Engineer: The target is the Retrotransposon Copia-like N-terminal domain-containing protein from Triticum, possibly a single domain of it: MATPSIASLGHTITEKLTRENFLVWKARVLPHIKGAGLMGYLDGSIKEPAAVVHTEKDSAGKKEITSSPTPEHAVWVTQDQQILPFFISSLSREVLLQVSSHTTAASIWNALLQSFSSQSRARVIQLCSAIEHTRKGDMTAVAYFTMMVSISDELAAAGKPLDEDDVVDHILQGLLHEPDYNGFVSAISTRT
The binder is a 63-residue minibinder, and this starting sequence is the first incumbent: DSDDDSDSDSDPNAPISISEAKSFIRALKLMRRRGSLSKRFERRTRRGEAKAERFIKEQKAKQ

Modelled complex:
């Protein structure tokens, strides 16, 4: 009985990668790859072994060099190729054409990271500014907390997760201009 | 909305501080539901909740 392959999960990615949604797409895709145990093929920690081994034979005073495929390389290629159909099914046609020259999971991944890195950096800067400067003002507490948690969630999707206590501290900063909240802020401010 | 149970929710025209304290409690509960909780995060948010609950009780006793 075969374990489920990552390729069979490709249909679960209902929103394909476009120029507009890299951070969200990345956050949905990586857990599938990690759950299948294939992250090492993506990040390069499982290195591609030599494709061939050269054998020199000394027969009757002649030297012959033969080349044969290594079994280790064949296994590596098989595992790497489990990721490609999942990636292909998760990319819009425009993005797929953009990476069409790449033949390994790691090379496609790195090309996507490179292509979208400036978009991700600009958004992270915007989110960092927002979490530092958003105040409750006239919002209800529920609306304010929901907005701050949403900013934190988007930062986590961009690879900059805040721990839960840091999120609380940012929320409390936005309440500093609300005198009626001073007692509640004081009760939460201690990290113990 | 039931017309016969004034204890089940705040009067929309009640002082803003009681309504805001209830919103604050709901907001803390929402934060705890959204993620994996550390014990420190849970204690901090529960302290804030307890303070807001005492405030509401004190304000209702003045009415």
């Amino acid at each position: 009985m075969a374990t489920p392959s990552i390729a069979s999960l490709g249909h679960t990615i209902t929103e394909k990668l476009t120029r507009e949604n890299f951070l969200v797409w990345k956050a949905r895709v990586l857990p599938h790859i990690k759950g299948a145990g294939l992250m090492g093929y993506l990040d390069g920690s499982i290195k591609e072994p030599a494709a061939v081994v050269h054998t020199e034979k000394d027969s009757a005073g002649k030297k012959e060099i033969t080349s044969s495929p290594t079994p280790e390389h064949a296994v590596w290629v098989t595992q790497d190729q489990q990721i490609l159909p999942f990636f292909i099914s998760s990319l819009s046609r425009e993005v797929l054409l953009q990476v069409s020259s790449h033949t390994t999971a790691a090379s496609i991944w790195n090309a996507l990271l490179q292509s979208f890195s400036s978009q991700s950096r600009a958004r992270v800067i915007q989110l960092c500014s927002a979490i530092e400067h958003t105040r409750k003002g006239d919002m209800t507490a529920v609306a304010y907390f929901t907005m701050m948690v949403s900013i934190s969630d988007e930062l986590a999707a961009a690879g900059k997760p805040l721990d839960e206590d840091d999120v609380v501290d940012h929320i409390l900063q936005g309440l500093l201009h609300e005198p009626d909240y001073n007692g509640f802020v004081s009760a939460i401010s201690t990290r113990t | 909305d039931s017309d016969d149970d004034s204890d089940s929710d705040s009067d929309p025209n009640a002082p803003i501080s009681i309504s805001e304290a209830k919103s604050f409690i709901r907001a803390l509960k929402l934060m705890r539901r959204r993620g994996s909780l550390s014990k420190r995060f849970e204690r901090r948010t529960r302290r804030g909740e307890a303070k807001a609950e005492r405030f509401i009780k004190e304000q209702k006793a003045k009415q």
Every structure and binding outcome discussed here is computed by a model, not measured at the bench. The first design makes one change in helix 2, R43→Q. How does it do?

Analyst: It is less likely to bind than the incumbent, by the model, so R43 stays. The arginine side chain H-bonds to the backbone of the target's T192, while Q43 hardly reaches that residue. Glutamine is shorter and uncharged, which may be why the contact is lost. Nearby, the binder's R44 also loses its packing on the target's V168.

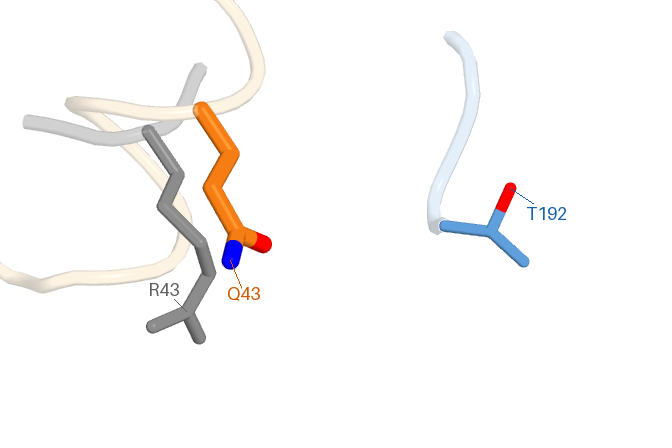
The change R43→Q beside the target's T192, with the old side chain in gray, the new one in orange and the target in blue. In every panel, a dashed line is a polar contact in that particular model; the text follows the consensus of the predictions, so the two can differ.

Engineer: Next, two neighbors in helix 1 change together: R26→Y and A27→V. What happens?

Analyst: The modelled interface deteriorates, and neither change is kept. Y26 still packs against the target's V142, as R26 does. V27 keeps A141 but trades V142 and F145 for L175, and the whole binder shifts. In that shift S23 loses its side-chain H-bonds to the backbone of A141 and V142. The added bulk may be what pushes the helix out of place, though the pair can't be separated.

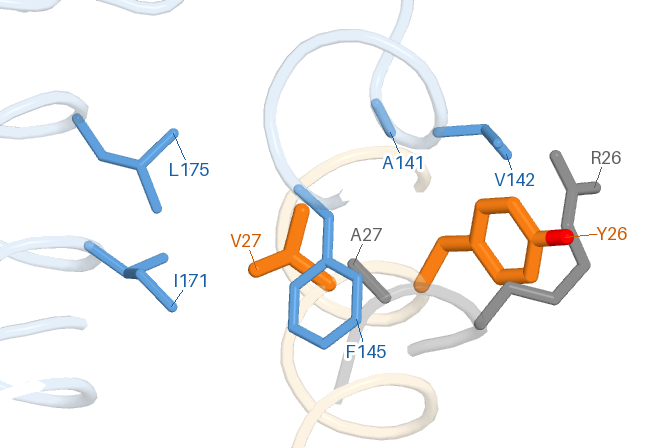
The changes R26→Y and A27→V near the target's A141, V142, F145, I171 and L175.

Engineer: Position 27 again, now on its own and going smaller: A27→G. Better or worse?

Analyst: Predicted affinity increases, and G27 is carried forward. That may look odd, since glycine only grazes the target's V142 and F145, where alanine packs on both and on A141. But the binder's F24 now packs on A141 and M31 on V168. A smaller residue at 27 may let its larger neighbors sit closer. There is a cost in helix 2, where R43 gives up its H-bond to T192.

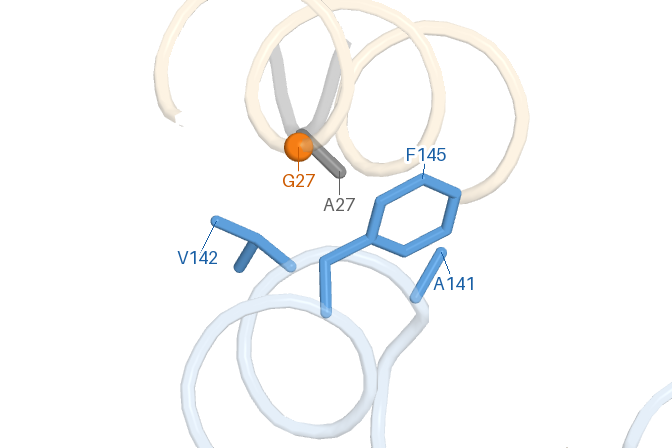
The change A27→G near the target's A141, V142 and F145.

Engineer: With G27 in place, the next design combines R26→G in helix 1 with S38→D in the loop between the helices. Does it hold up?

Analyst: No, the modelled interaction gets much weaker, and the incumbent stands. D38 sits close to the target's E164 and D165, so negative faces negative, a likely source of trouble. G26 also gives up most of R26's packing on V142, so the blame can't be assigned to one change.

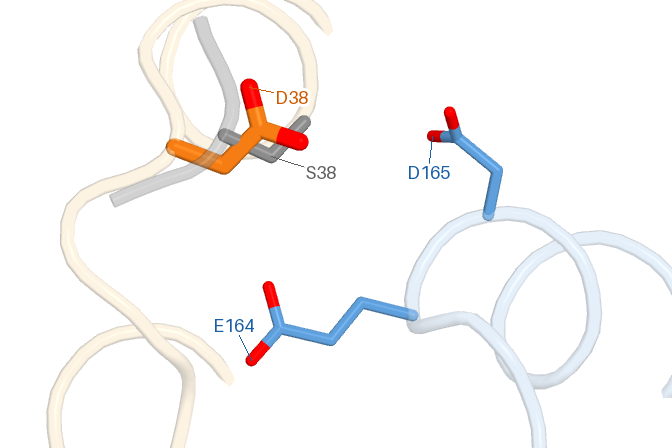
The change S38→D near the target's E164 and D165.

Engineer: Now M31→Y in helix 1, together with R43→K in helix 2. Where does that land?

Analyst: This design is less likely to bind, by the model, and both changes are dropped. Y31 actually touches more of the target than M31 does: it packs on V149, E164, V167, V168 and I171 and H-bonds to E164, though it loses F145. K43 has no lasting contact, but R43 was already making little. Elsewhere, R40 loses its salt bridge with D165. The contacts don't clearly explain the drop, and they warn against judging a change by contact count alone.

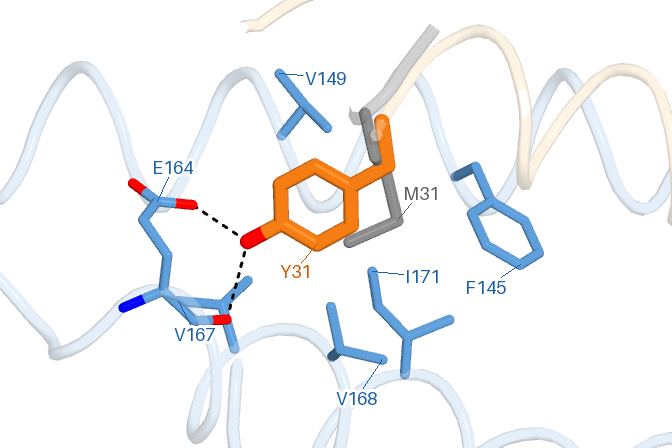
The change M31→Y near the target's F145, V149, E164, V167, V168 and I171.

Engineer: Two helix 1 positions next, S23→M and L28→V. What does the model say?

Analyst: It puts this design far behind the incumbent, so S23 and L28 remain. The model can't place the binder with any confidence, which leaves no new contacts to read. What is at stake is clear, though: the S23 side chain H-bonds to the backbone of A141 and V142, and L28 packs on F145. Methionine is much larger than serine and may not fit there, but the valine could share the blame.

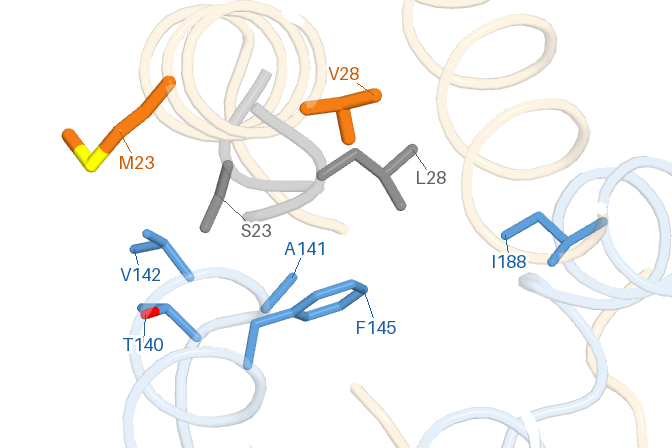
The changes S23→M and L28→V, laid onto the earlier design's pose, near the target's T140, A141, V142, F145 and I188.

Engineer: Threonine is closer to serine. What about S23→T with A52→S in helix 2?

Analyst: Predicted affinity decreases sharply, and the incumbent is unchanged. Again no reliable placement emerges. Threonine keeps the hydroxyl but is bulkier than serine, so size may matter at 23 as well as H-bonding. A52 packs on the target's F184, and a more polar serine there could also hurt.

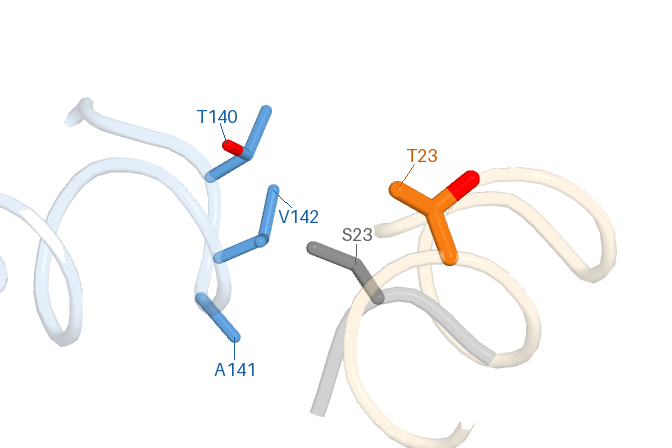
The change S23→T, laid onto the earlier design's pose, near the target's T140, A141 and V142.

Engineer: And S23→T with a different partner, F41→Q in helix 2?

Analyst: Much less likely to bind, by the model, so both positions revert. The pose is once more too uncertain to interpret. F41 packs on the target's E164 and V168, and polar glutamine is a poorer match for V168. T23 now appears in two failed designs, each time with a partner, so suspicion grows without becoming proof.

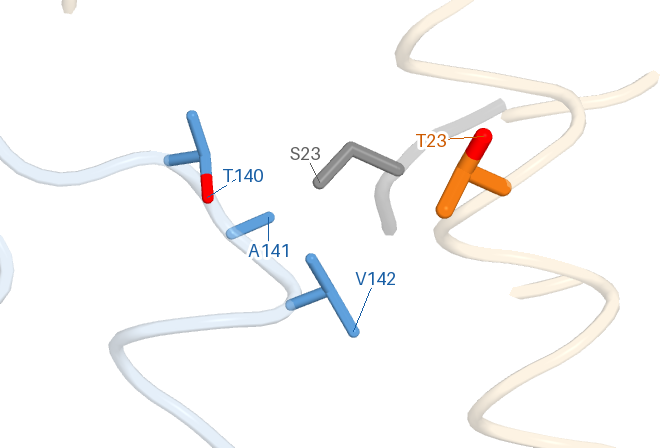
The change S23→T, laid onto the earlier design's pose, near the target's T140, A141 and V142.

Engineer: The next design pairs P12→W, in the loop before helix 1, with F24→D. How does it fare?

Analyst: The modelled interface deteriorates badly, and nothing is kept. P12 has no lasting contact with the target, whereas F24 packs on A141, F145, Y181, F184 and I188. A charged aspartate is a poor fit for such a greasy, aromatic surrounding, which probably accounts for much of the loss. No dependable pose exists to confirm it.

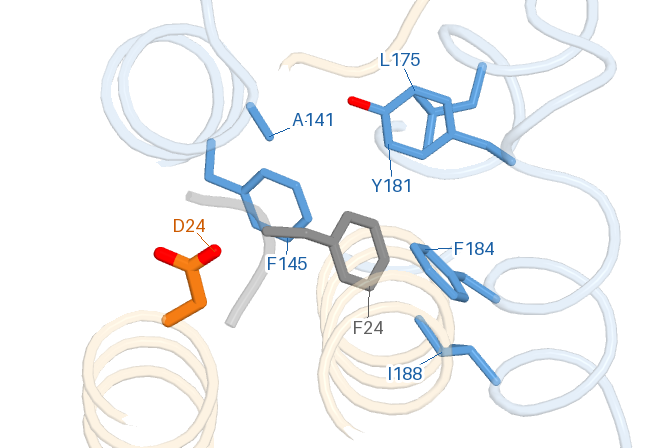
The change F24→D, laid onto the earlier design's pose, near the target's A141, F145, L175, Y181, F184 and I188.

Engineer: Same position, different chemistry: F24→L, alongside K51→F in helix 2. Your reading?

Analyst: The modelled interaction gets stronger, and L24 and F51 both join the incumbent. L24 still packs on A141, Y181 and F184 but lets go of F145 and I188. F51 covers the same target residues as K51 did: G183, F184 and A187. An aromatic ring may simply suit F184 better than a charged lysine. The two changes came together, so the gain belongs to the pair.

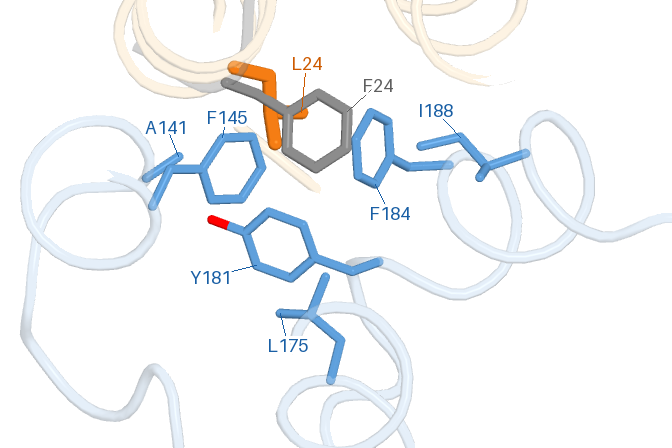
The change F24→L near the target's A141, F145, L175, Y181, F184 and I188.

Engineer: From that new incumbent, L30→M in helix 1 and F41→Y in helix 2. Any effect?

Analyst: Predicted affinity increases again, and M30 and Y41 are carried forward. L30 only brushed T146, while M30 packs on F145 and V149. Y41 packs on D165, V168 and D169 and H-bonds to D169, something phenylalanine's side chain cannot do. R34 also gains a salt bridge with E164, although R40 loses its own with D165. Which change matters more is unresolved.

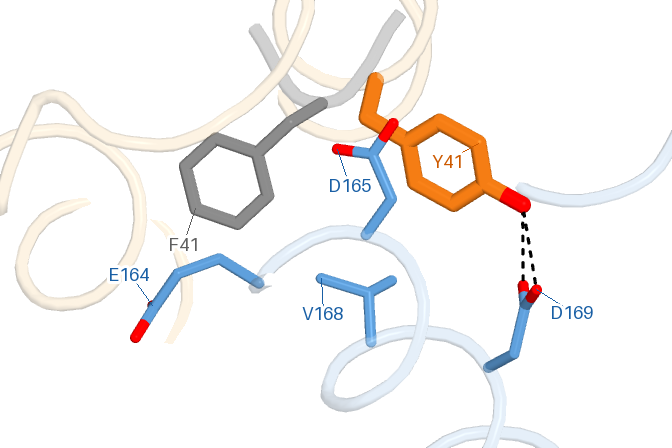
The change F41→Y near the target's E164, D165, V168 and D169.

Engineer: Now I25→D in helix 1, with S38→T in the loop. What comes out?

Analyst: A design much less likely to bind, by the model; I25 and S38 stay. I25 has no steady contact with the target, so lost contacts there can't explain the result. S38 H-bonds to D165 through both its backbone and its side chain, and threonine's extra bulk may disturb that. With no trustworthy pose, the cause remains open.

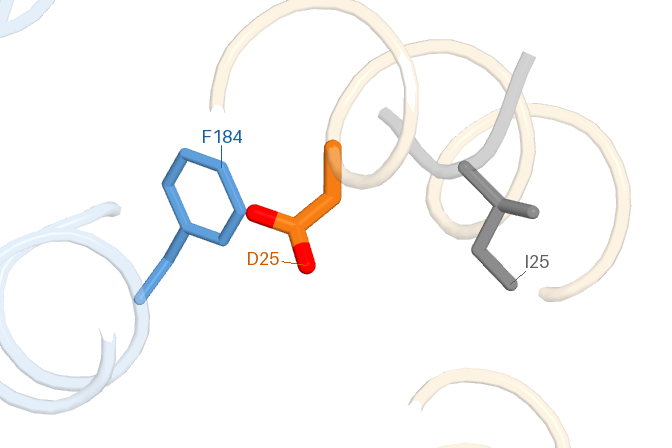
The change I25→D, laid onto the earlier design's pose, near the target's F184.

Engineer: L37→Y in the loop and F51→H in helix 2. Does the incumbent survive?

Analyst: It does, because the modelled interaction gets weaker. H51 still packs on G183, F184 and A187 and even adds a side-chain H-bond to the backbone of F184. Y37 swaps L37's packing on E164 for a backbone H-bond to the same residue. Meanwhile M30 and M31 both lose V149. Histidine is more polar than phenylalanine, which may suit this greasy patch less, but L37→Y could equally be responsible.

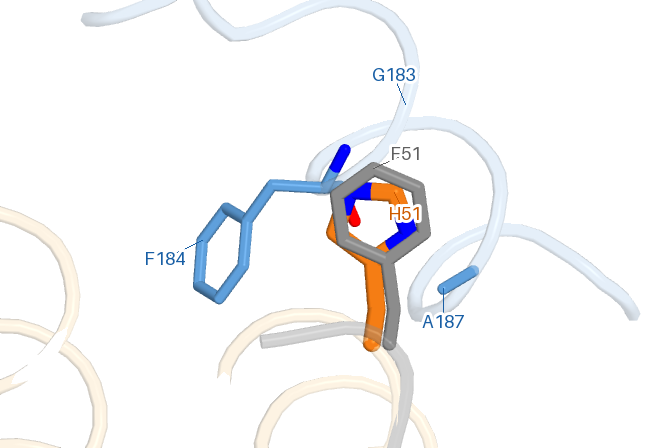
The change F51→H near the target's G183, F184 and A187.

Engineer: Position 41 goes back to phenylalanine, Y41→F, together with G48→T, also in helix 2. What changes?

Analyst: Practically nothing: the modelled interface is about as good as before, and the incumbent keeps Y41 and G48. F41 packs on the same D165, V168 and D169 but loses the H-bond to D169. T48 gains a side-chain H-bond to the backbone of A187. Those two may roughly cancel out, though contacts elsewhere move as well.

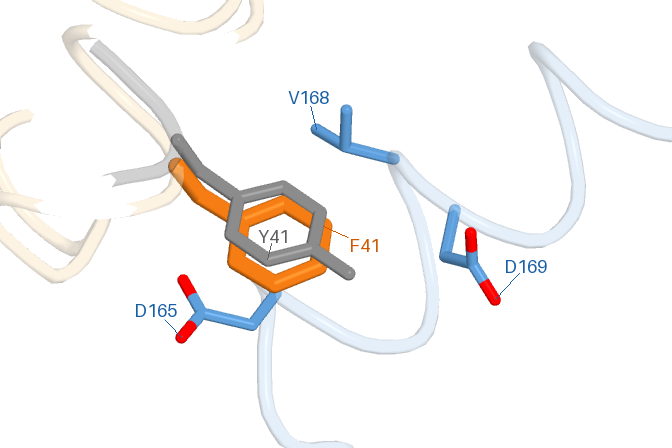
The change Y41→F near the target's D165, V168 and D169.

Engineer: And R26→K in helix 1 with S38→E in the loop?

Analyst: Predicted affinity decreases greatly, and both changes are rejected. K26 still packs on V142, much as R26 does. E38 loses both of S38's H-bonds to D165 and lies near D163, another negative charge. That repulsion is a plausible reason, and R34 also loses its salt bridge with E164.

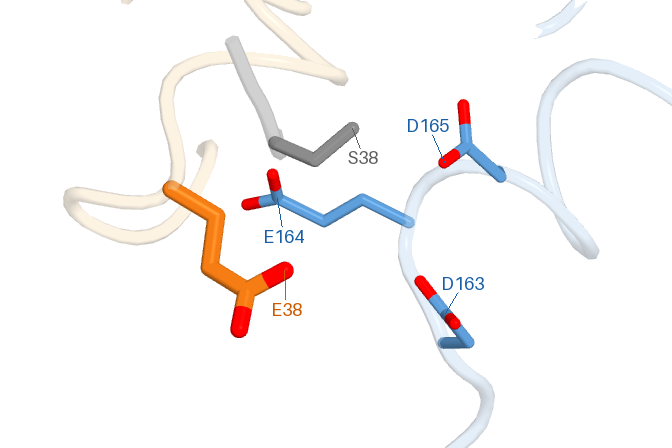
The change S38→E near the target's D163, E164 and D165.

Engineer: So which design is best overall?

Analyst: The one that took in L30→M and F41→Y. It differs from the start by F24→L, A27→G, L30→M, F41→Y and K51→F, and the model rates it far more likely to bind than the start. Its sequence is: DSDDDSDSDSDPNAPISISEAKSLIRGLKMMRRRGSLSKRYERRTRRGEAFAERFIKEQKAKQ

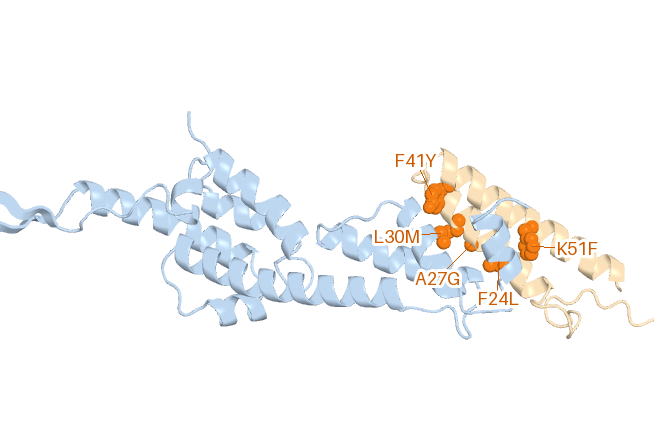
The whole final complex, target in pale blue and binder in pale orange, with the side chains that differ from the start shown as orange spheres.

Engineer: What does this target want from a binder, then?

Analyst: The predictions favor a greasy face on helix 1. L24, L28, M30 and M31 cover the target's A141, F145, V149, I171 and F184; a charge at 24 looks harmful. They favor something small at 27, where glycine alone brought a gain, and serine at 23, where every larger residue tried fell far behind, always with a partner.

In the loop, S38 meets an acidic stretch around D163, E164 and D165. Aspartate, glutamate and threonine there all came with large losses, again in pairs, so the safest reading is to keep serine and avoid negative charge. Positive charge suits this side of the target: R34 pairs with D153 and E164, and R44 with D169.

On helix 2, an aromatic residue at 41 is favored, with tyrosine and phenylalanine nearly equal in the one direct comparison, which also changed position 48. Phenylalanine at 51 goes with a gain over lysine, and histidine with a loss, though neither was tested alone. Arginine at 43 is worth keeping over glutamine, even though its contact with the target is slight in later designs.